Tuning a nanobody against a YunG family protein

The target is a YunG family protein from Bacillales. The site combines hydrophobic and charged helix residues with loops near both ends of the chain.

Target sequence: MNNINHEKILKALFEAWSIESSSKWTVSNPASGQCGVTAIVIQEIFGGEIVRTKISDGAWHYYNEIHHRRYDFTESQFDVAPQYEDIRSTREEAFSDTNLDQYTYLIKSFKNALGMV

Starting nanobody: QVQLVESGGGSVQPGESLRLSCQASGRGFSEMIMAWYRQAPGKQRELVARIVTDDIIIYGDSAWGRFTISRDNTRNTVYLQMTSLNVEDTAVYYCNGLNLADSPDERPYHYWGRGTQVTVSS

Folding the sequences together gives this model.
Amino acid sequence: MNNINHEKILKALFEAWSIESSSKWTVSNPASGQCGVTAIVIQEIFGGEIVRTKISDGAWHYYNEIHHRRYDFTESQFDVAPQYEDIRSTREEAFSDTNLDQYTYLIKSFKNALGMV
Amino acid sequence: QVQLVESGGGSVQPGESLRLSCQASGRGFSEMIMAWYRQAPGKQRELVARIVTDDIIIYGDSAWGRFTISRDNTRNTVYLQMTSLNVEDTAVYYCNGLNLADSPDERPYHYWGRGTQVTVSS
């Protein structure tokens, strides 16, 4: 099987996300505002590309393409899934959606949730 | 700070098996994400397998179904079991260790071994 274990990764992300990884985090919407920082962390650990699409308010939504498959780990933040255009993006573009403190937090919390520490 | 040394390469005939080993020295092996890459002549280096945890493993397209990555943290060793080898598997195989950044001004850092040659020919 050449697929990543999507369900285990998503479970770990839900455990890792907090107000420290996004100021929009809530208990009822933990993925809110997490797309840029999550896309970066996922790319660093699992490889692949960061991709993006425009959402209804004109902002960019960042997610991942790994082994030619789309993975939007923060899709749950939306009531209706975005129209995915899978436009190639970069770490630098996705980082504009986050900051160093949020990124450093998510790296540590996600490693911990995966059982790596 | 970490050194990676591959072994187990060699020459085999098509259809045969090999097991590669990568021994890590230094601290922090159990916290690293370990992987195998390969590079055939004239081609780009490509991922063969990455083990993030025992339950989360990523195989490259060329390795899927034939190769198995595993690790033994008590021996600071990662393995690549290769089966059903064919001539297209001829390459230098590199051990890789990824140490994720844990401070705001660092990026993830990759450690690389020097590689071990695998040659498949009749």

All structures and binding outcomes here are computed predictions; none is measured. Nanobody numbering is sequential. Each variant is built on the baseline, the best design so far, and every change is in the nanobody.

Is I33V+R50Y+T53F predicted to bind better or worse than the starting baseline? Ile33 in CDR1 rests on target Ile45 and Met116, while in CDR2, Arg50 grazes target Ile45 to Gly47 and Thr53 grazes target Lys8, Leu114 and Met116. The prediction is far worse, with no reliable pose. The new rings may crowd the interface, but no change can be singled out.

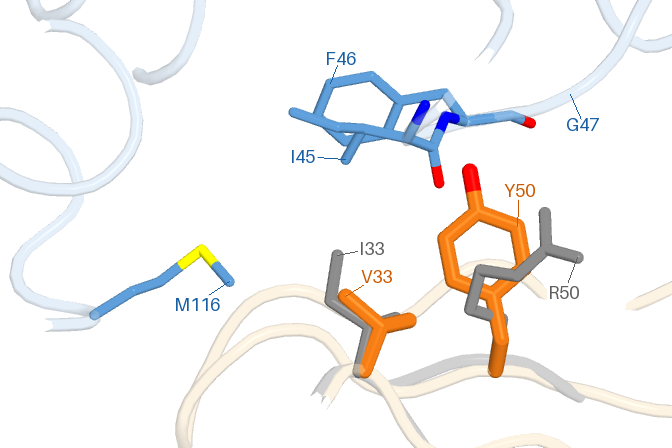
R50Y and I33V overlaid on the earlier pose near target Ile45, Phe46 and Met116, with old side chains gray, new ones orange and target residues blue. Here and below, any dashes link polar atoms that lie close in one sampled model; the text follows the consensus of the predictions, so the two can differ.

After E31D+I58Y+S103D, is the nanobody expected to bind more or less avidly? Ile58 in CDR2 lies against target Ile4 and Phe46; Glu31 in CDR1 and Ser103 in CDR3 brush target Met116 and Thr104, respectively. Less avidly, the model suggests. Tyr58 keeps target Ile4, reaches Asn2 and hydrogen-bonds to His67, but leaves Phe46. Asp31 stays marginal and Asp103 has no lasting contact. Losing hydrophobic packing may outweigh the new bond.

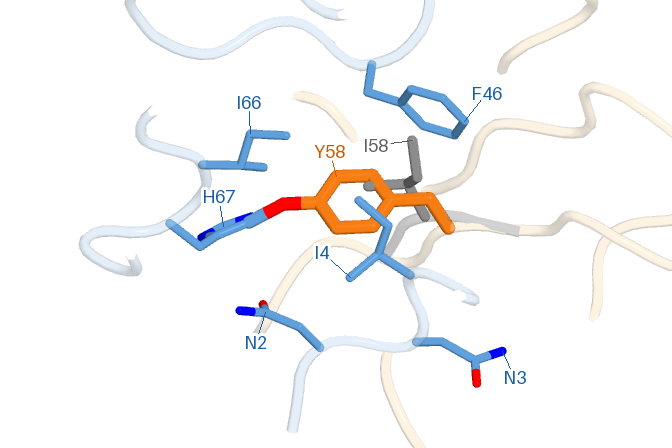
I58Y beside target Asn2, Ile4, Phe46 and His67.

Is V52M+L98R+P108K likely to harm binding? Val52 in CDR2 covers target Ile45 and Phe46. In CDR3, Leu98 skims target Glu44 and Ile45, and Pro108 sits on Glu44. Yes, severe harm is predicted, and the placement becomes uncertain. Three longer side chains, two of them charged, may be hard to accommodate.

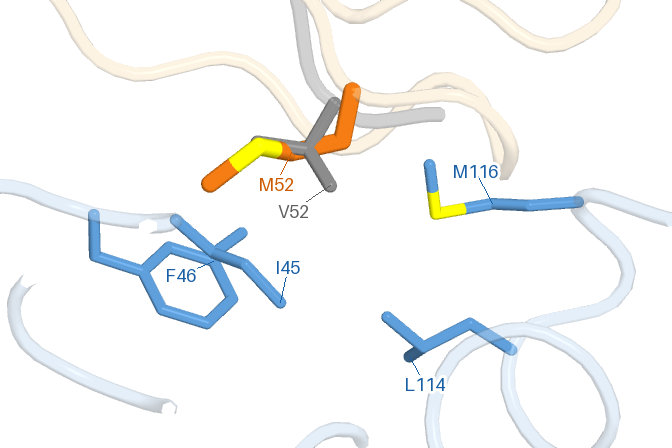
V52M overlaid on the earlier pose near target Ile45, Phe46, Leu114 and Met116.

How would I33L+R50T+P108I change the interaction? Ile33 and Arg50 both border target Ile45, and Pro108 meets target Glu44. It is expected to weaken greatly, leaving no dependable pose. Removing proline could loosen CDR3, though the other changes may matter as much.

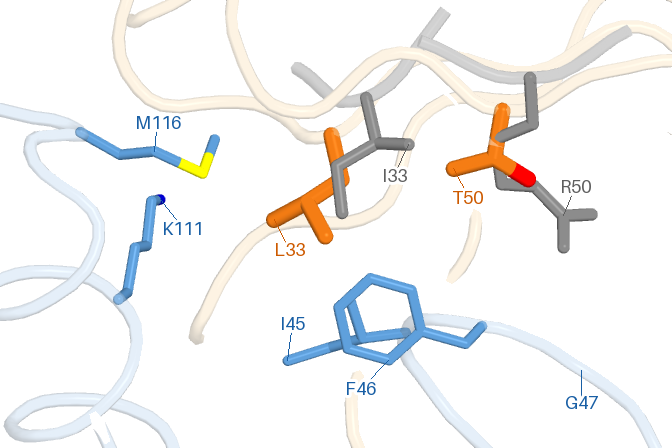
I33L and R50T near target Ile45, Phe46 and Met116.

Is the L100P variant a weaker or stronger partner? The nanobody's Leu100, in CDR3, nestles against target Ile45 and Lys111. It is predicted to be much weaker, without a settled binding position. Proline shortens the hydrophobic reach and constrains the backbone, and either could undo this contact.

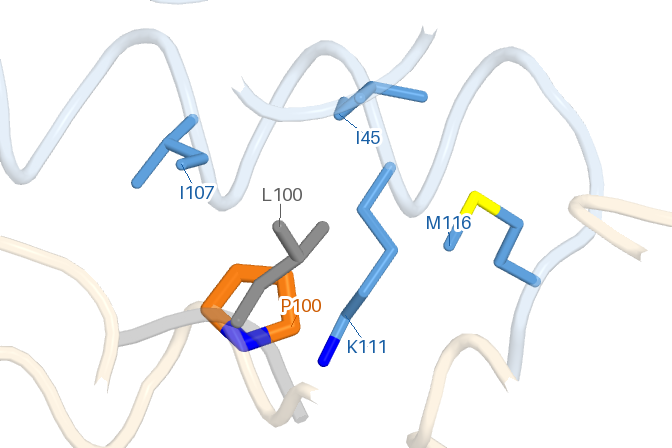
L100P near target Ile45, Ile107, Lys111 and Met116.

Would L98R alone make predicted binding worse or better? Leu98 only skims target Glu44 and Ile45. Worse, by prediction. Arg98 hydrogen-bonds to the backbone of both, and neighbors gain some packing, but Pro108 leaves target Glu44. The new bonds may not repay the cost of fitting a long, charged side chain here.

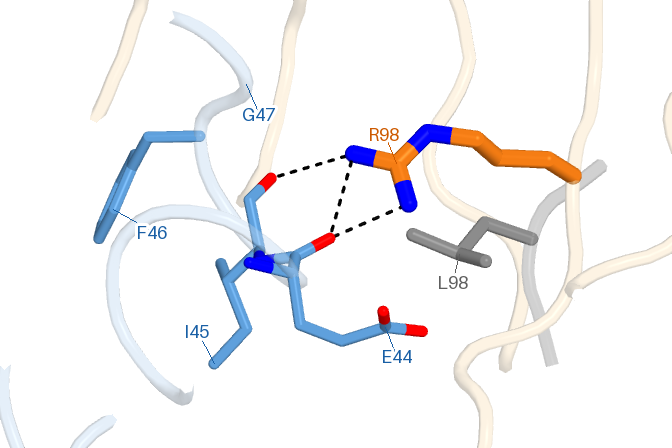
L98R beside target Glu44, Ile45 and Phe46.

Is R50N+I58L+D102L predicted to bind better or worse than the baseline? Arg50 grazes target Ile45 to Gly47, Ile58 contacts target Ile4 and Phe46, and Asp102 in CDR3 brushes target Thr104 and Lys108. Better, the model says, and this becomes the baseline. Asn50 hydrogen-bonds to the backbone of target Ile45. Leu58 keeps target Ile4 and Phe46 and adds Ile66 and His67, while Leu102 just reaches target Lys111. Ile56 also gains target Ile9, and Val52 trades target Ile45 for Met116. A closer CDR2 fit is plausible, but the changes share the credit.

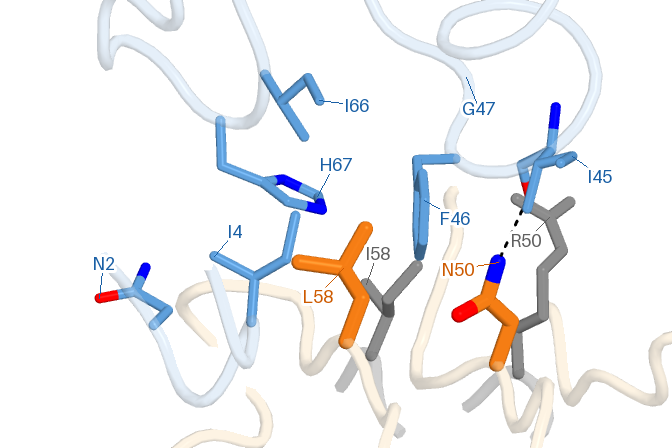
I58L and R50N among target Ile4, Ile45, Phe46, Ile66 and His67.

After I56V+L100I+R107Y, is modelled binding more or less avid? Ile56 in CDR2 lies on target Lys8, Ile9 and Phe46, and Leu100 on target Ile45, Ile107 and Lys111. Arg107 in CDR3 presses against target Arg91 despite their like charges. Binding is predicted to be less avid. Ile100 adds target Met116, and Tyr107 keeps target Arg91 and hydrogen-bonds to Glu92. Val56, however, exchanges target Lys8 and Ile9 for Leu114, so its shorter reach may be the cost.

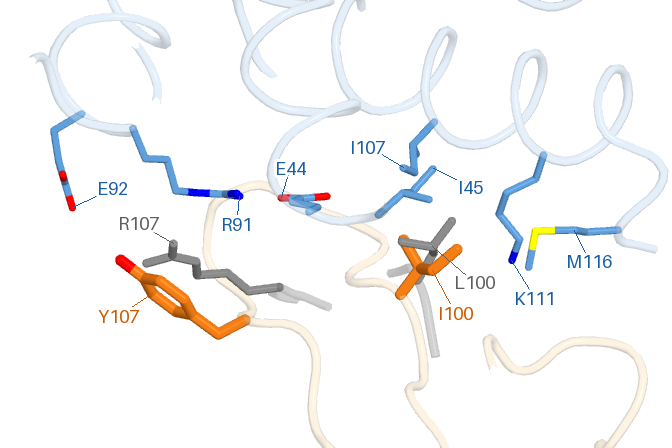
L100I and R107Y with target Ile45, Arg91, Glu92, Ile107 and Lys111.

Is L98P likely to be harmful? Leu98 has only light contact with target Glu44 and Ile45. Yes, very harmful in the model, which finds no trustworthy pose. Since arginine also fares poorly here, leucine may help support the base of CDR3.

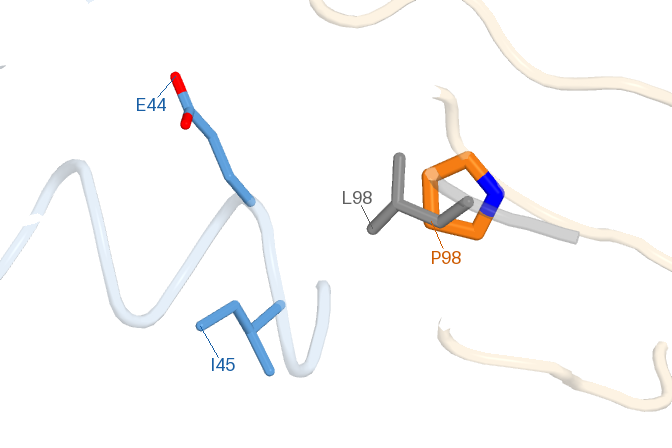
L98P near target Glu44 and Ile45.

How would L58I+Y59M+L98V affect the interaction? Leu58 spans target Ile4, Phe46, Ile66 and His67, Tyr59 in CDR2 brushes target Asn2 and His67, and Leu98 skims target Glu44 and Ile45. It is expected to weaken sharply, with the pose left unresolved. All three replacements are hydrophobic, so shape may matter as well as greasiness.

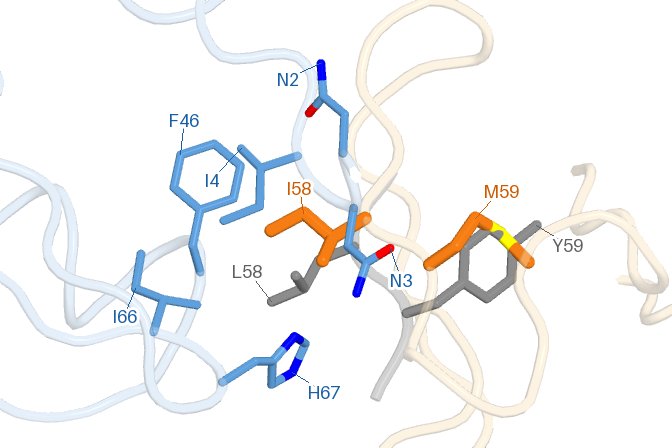
L58I and Y59M near target Asn2, Ile4, Phe46 and His67.

Is the I33V variant a weaker or stronger partner? Ile33 now rests on target Ile45. Stronger, the prediction indicates, and the change is kept. Val33 makes only light contact with target Ile45 and Met116, so added packing does not explain the gain; the smaller side chain may ease crowding. This casts suspicion on the other changes in the first variant, although that one starts from a different baseline.

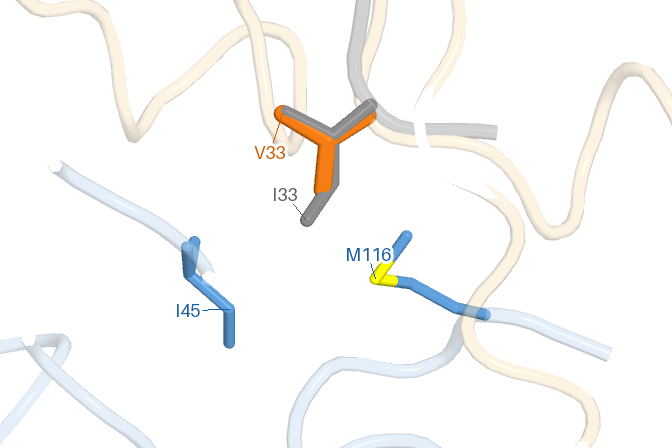
I33V beside target Ile45 and Met116.

Would T53I+P104F+Y109E make computed binding worse or better? Thr53 grazes target Leu114, while Pro104 and Tyr109 in CDR3 have no persistent target contact. It is predicted to be better, and all three join the baseline. Ile53 settles against target Lys8, whose hydrocarbon stem suits a nonpolar neighbor, though framework Trp64 loses target Asn3. Phe104 and Glu109 make no stable contact but could act through loop shape, so Ile53 cannot take sole credit.

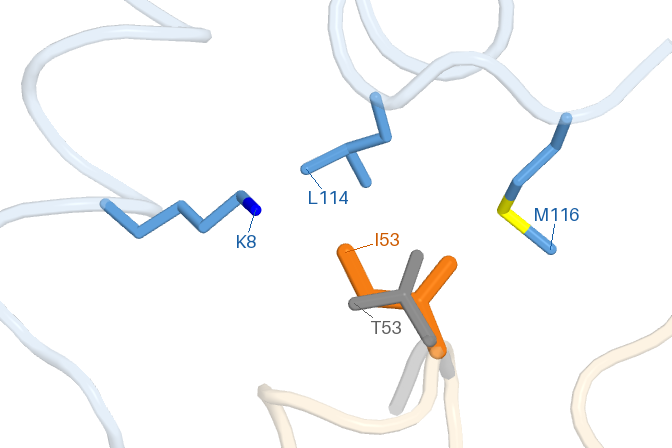
T53I near target Lys8, Leu114 and Met116.

Is R107K expected to bind better or worse than the baseline? Arg107 still leans on target Arg91. Worse, according to the model. Lys107 holds no lasting contact, and Phe104 now meets target Arg91 and Phe95. Arginine's flat guanidinium group may pack against another arginine in a way lysine cannot, despite the repulsion.

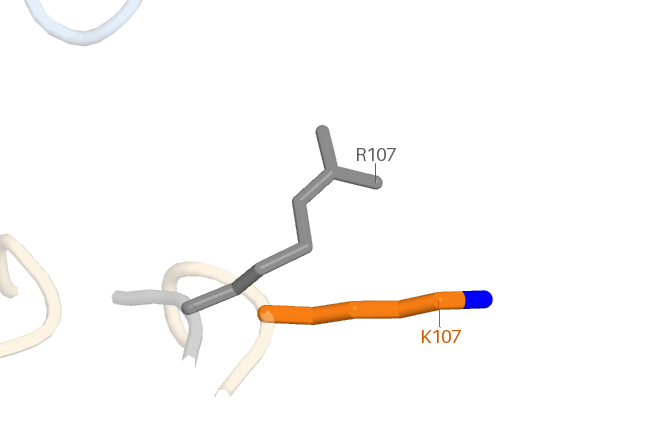
R107K, with the old binder overlaid on the new pose and no target residue close enough to draw.

After S30Y+N50L+Y59L, is modelled binding more or less avid? Ser30 in CDR1 and Asn50 hydrogen-bond to the backbone of target Val117 and Ile45, respectively, and Tyr59 brushes target Asn2 and His67. Neither; predicted binding is about the same, so the baseline stays. Tyr30 lies on target Met116 and Val117, Leu50 meets target Phe46, and Leu59 grazes target His67. New packing may offset the lost hydrogen bonds.

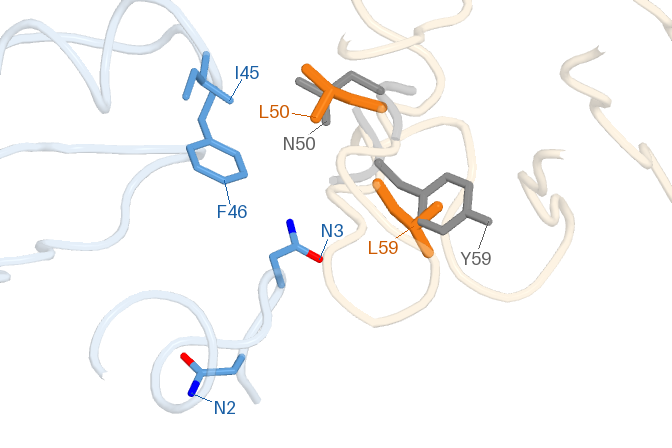
Y59L and N50L near target Asn2, Asn3, Ile45 and Phe46.

Is I53W+L58I+R107K likely to harm binding? Ile53 contacts target Lys8, Leu58 the patch around target Phe46, and Arg107 target Arg91. Yes, the predicted harm is large, and no convincing pose emerges. R107K is already unfavorable alone; tryptophan's bulk or the loss of Leu58's reach could add to it.

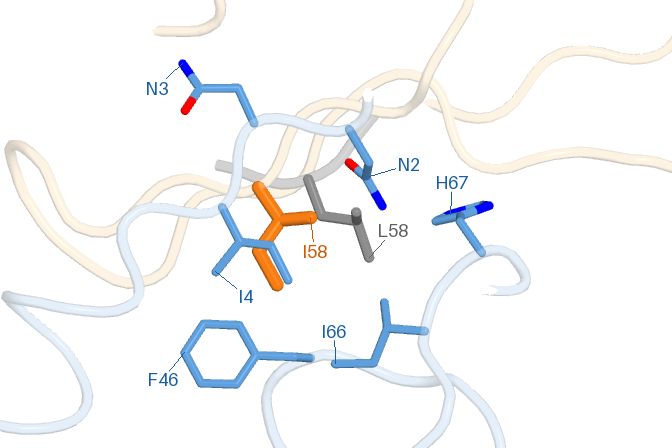
L58I near target Ile4, Phe46, Ile66 and His67.

How would I57A change the interaction? Ile57 in CDR2 only glances off target Asn3 and Ile4. It would weaken it greatly, the model predicts. Ala57 keeps those light contacts, but Asn50 loses its bond to target Ile45, Arg107 leaves target Arg91, and other CDR3 residues find new partners. Ile57 may brace the binding loops, letting its removal act at a distance.

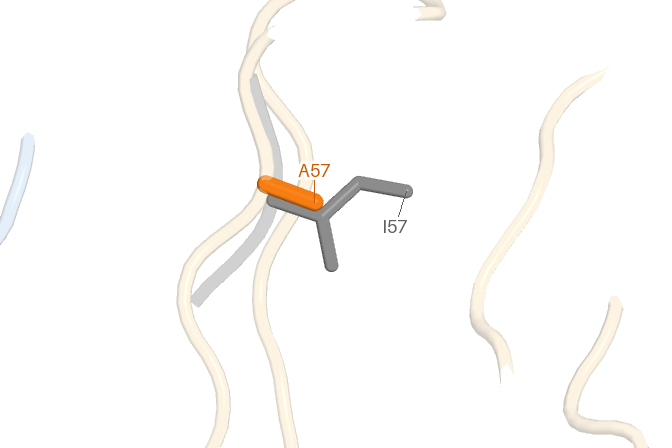
I57A, with no target residue close enough to draw.

Is I56D+L100N+E106V a weaker or stronger partner? Ile56 covers target Lys8, Ile9 and Phe46, and Leu100 covers target Ile45, Lys111 and Met116. Glu106 in CDR3 touches the target's own Leu100 and makes a backbone hydrogen bond to target Tyr103. It is predicted to be far weaker, with no credible pose. Putting polar groups into two hydrophobic contacts is a likely cause, though neither change is tested alone.

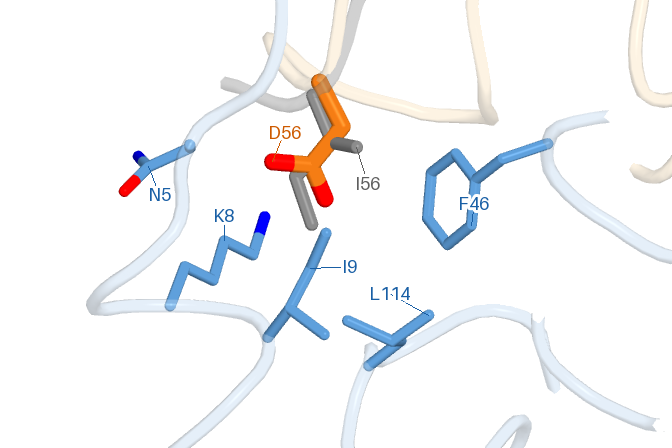
I56D near target Lys8, Ile9, Phe46 and Leu114.

Would Y59N make predicted binding worse or better? Tyr59 brushes target Asn2 and His67. Much worse, by prediction. Asn59 keeps those faint contacts and adds target Asn3, while Leu102 and Phe104 gain contacts elsewhere, none of which explains the drop. Leucine is tolerated here alongside other changes, so the position may need a sizable, largely nonpolar side chain for support.

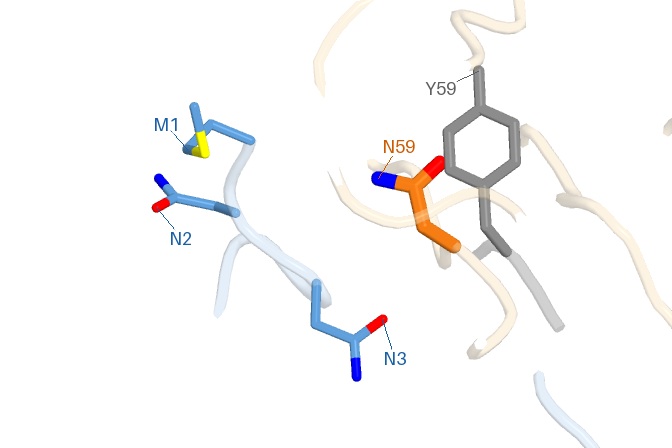
Y59N beside target Met1, Asn2 and Asn3.

The best design carries I33V+R50N+T53I+I58L+D102L+P104F+Y109E. It has a confidently modelled interface and is predicted to bind far better than the start.

Final nanobody: QVQLVESGGGSVQPGESLRLSCQASGRGFSEMVMAWYRQAPGKQRELVANIVIDDIILYGDSAWGRFTISRDNTRNTVYLQMTSLNVEDTAVYYCNGLNLALSFDERPEHYWGRGTQVTVSS

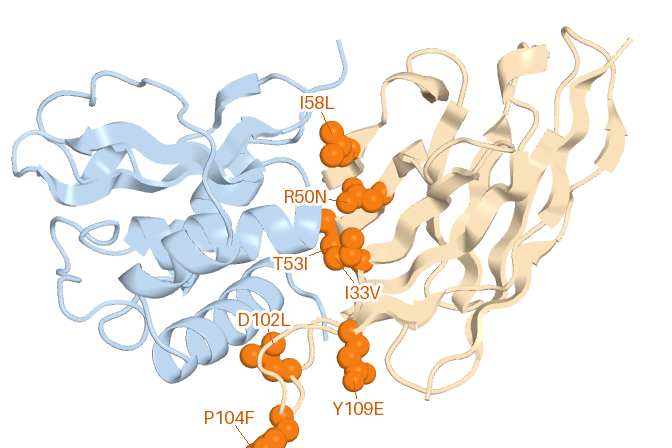
The whole final complex, with the target pale blue, the nanobody pale orange and side chains that differ from the start as orange spheres.

The predictions favor covering target Ile45, Phe46 and their neighbors with well-fitted aliphatic side chains: valine at nanobody positions 33 and 52, isoleucine at 53 and 56, and leucine at 58 and 100. Asn50 supplies a backbone hydrogen bond, though leucine there is tolerated in combination. Around this core, the nanobody's Asp55 and Glu31 form salt bridges with target Lys8 and Lys111, Pro108 rests on target Glu44, and arginine at 107 outperforms lysine beside target Arg91.

The predictions also favor keeping Ile57, Leu98 and a large, mostly nonpolar residue at 59, however little they touch the target. They argue against proline at 98 or 100 and, less firmly because those changes come in groups, against aromatic rings at 50, 53 or 58 and polar side chains at 56 or 100.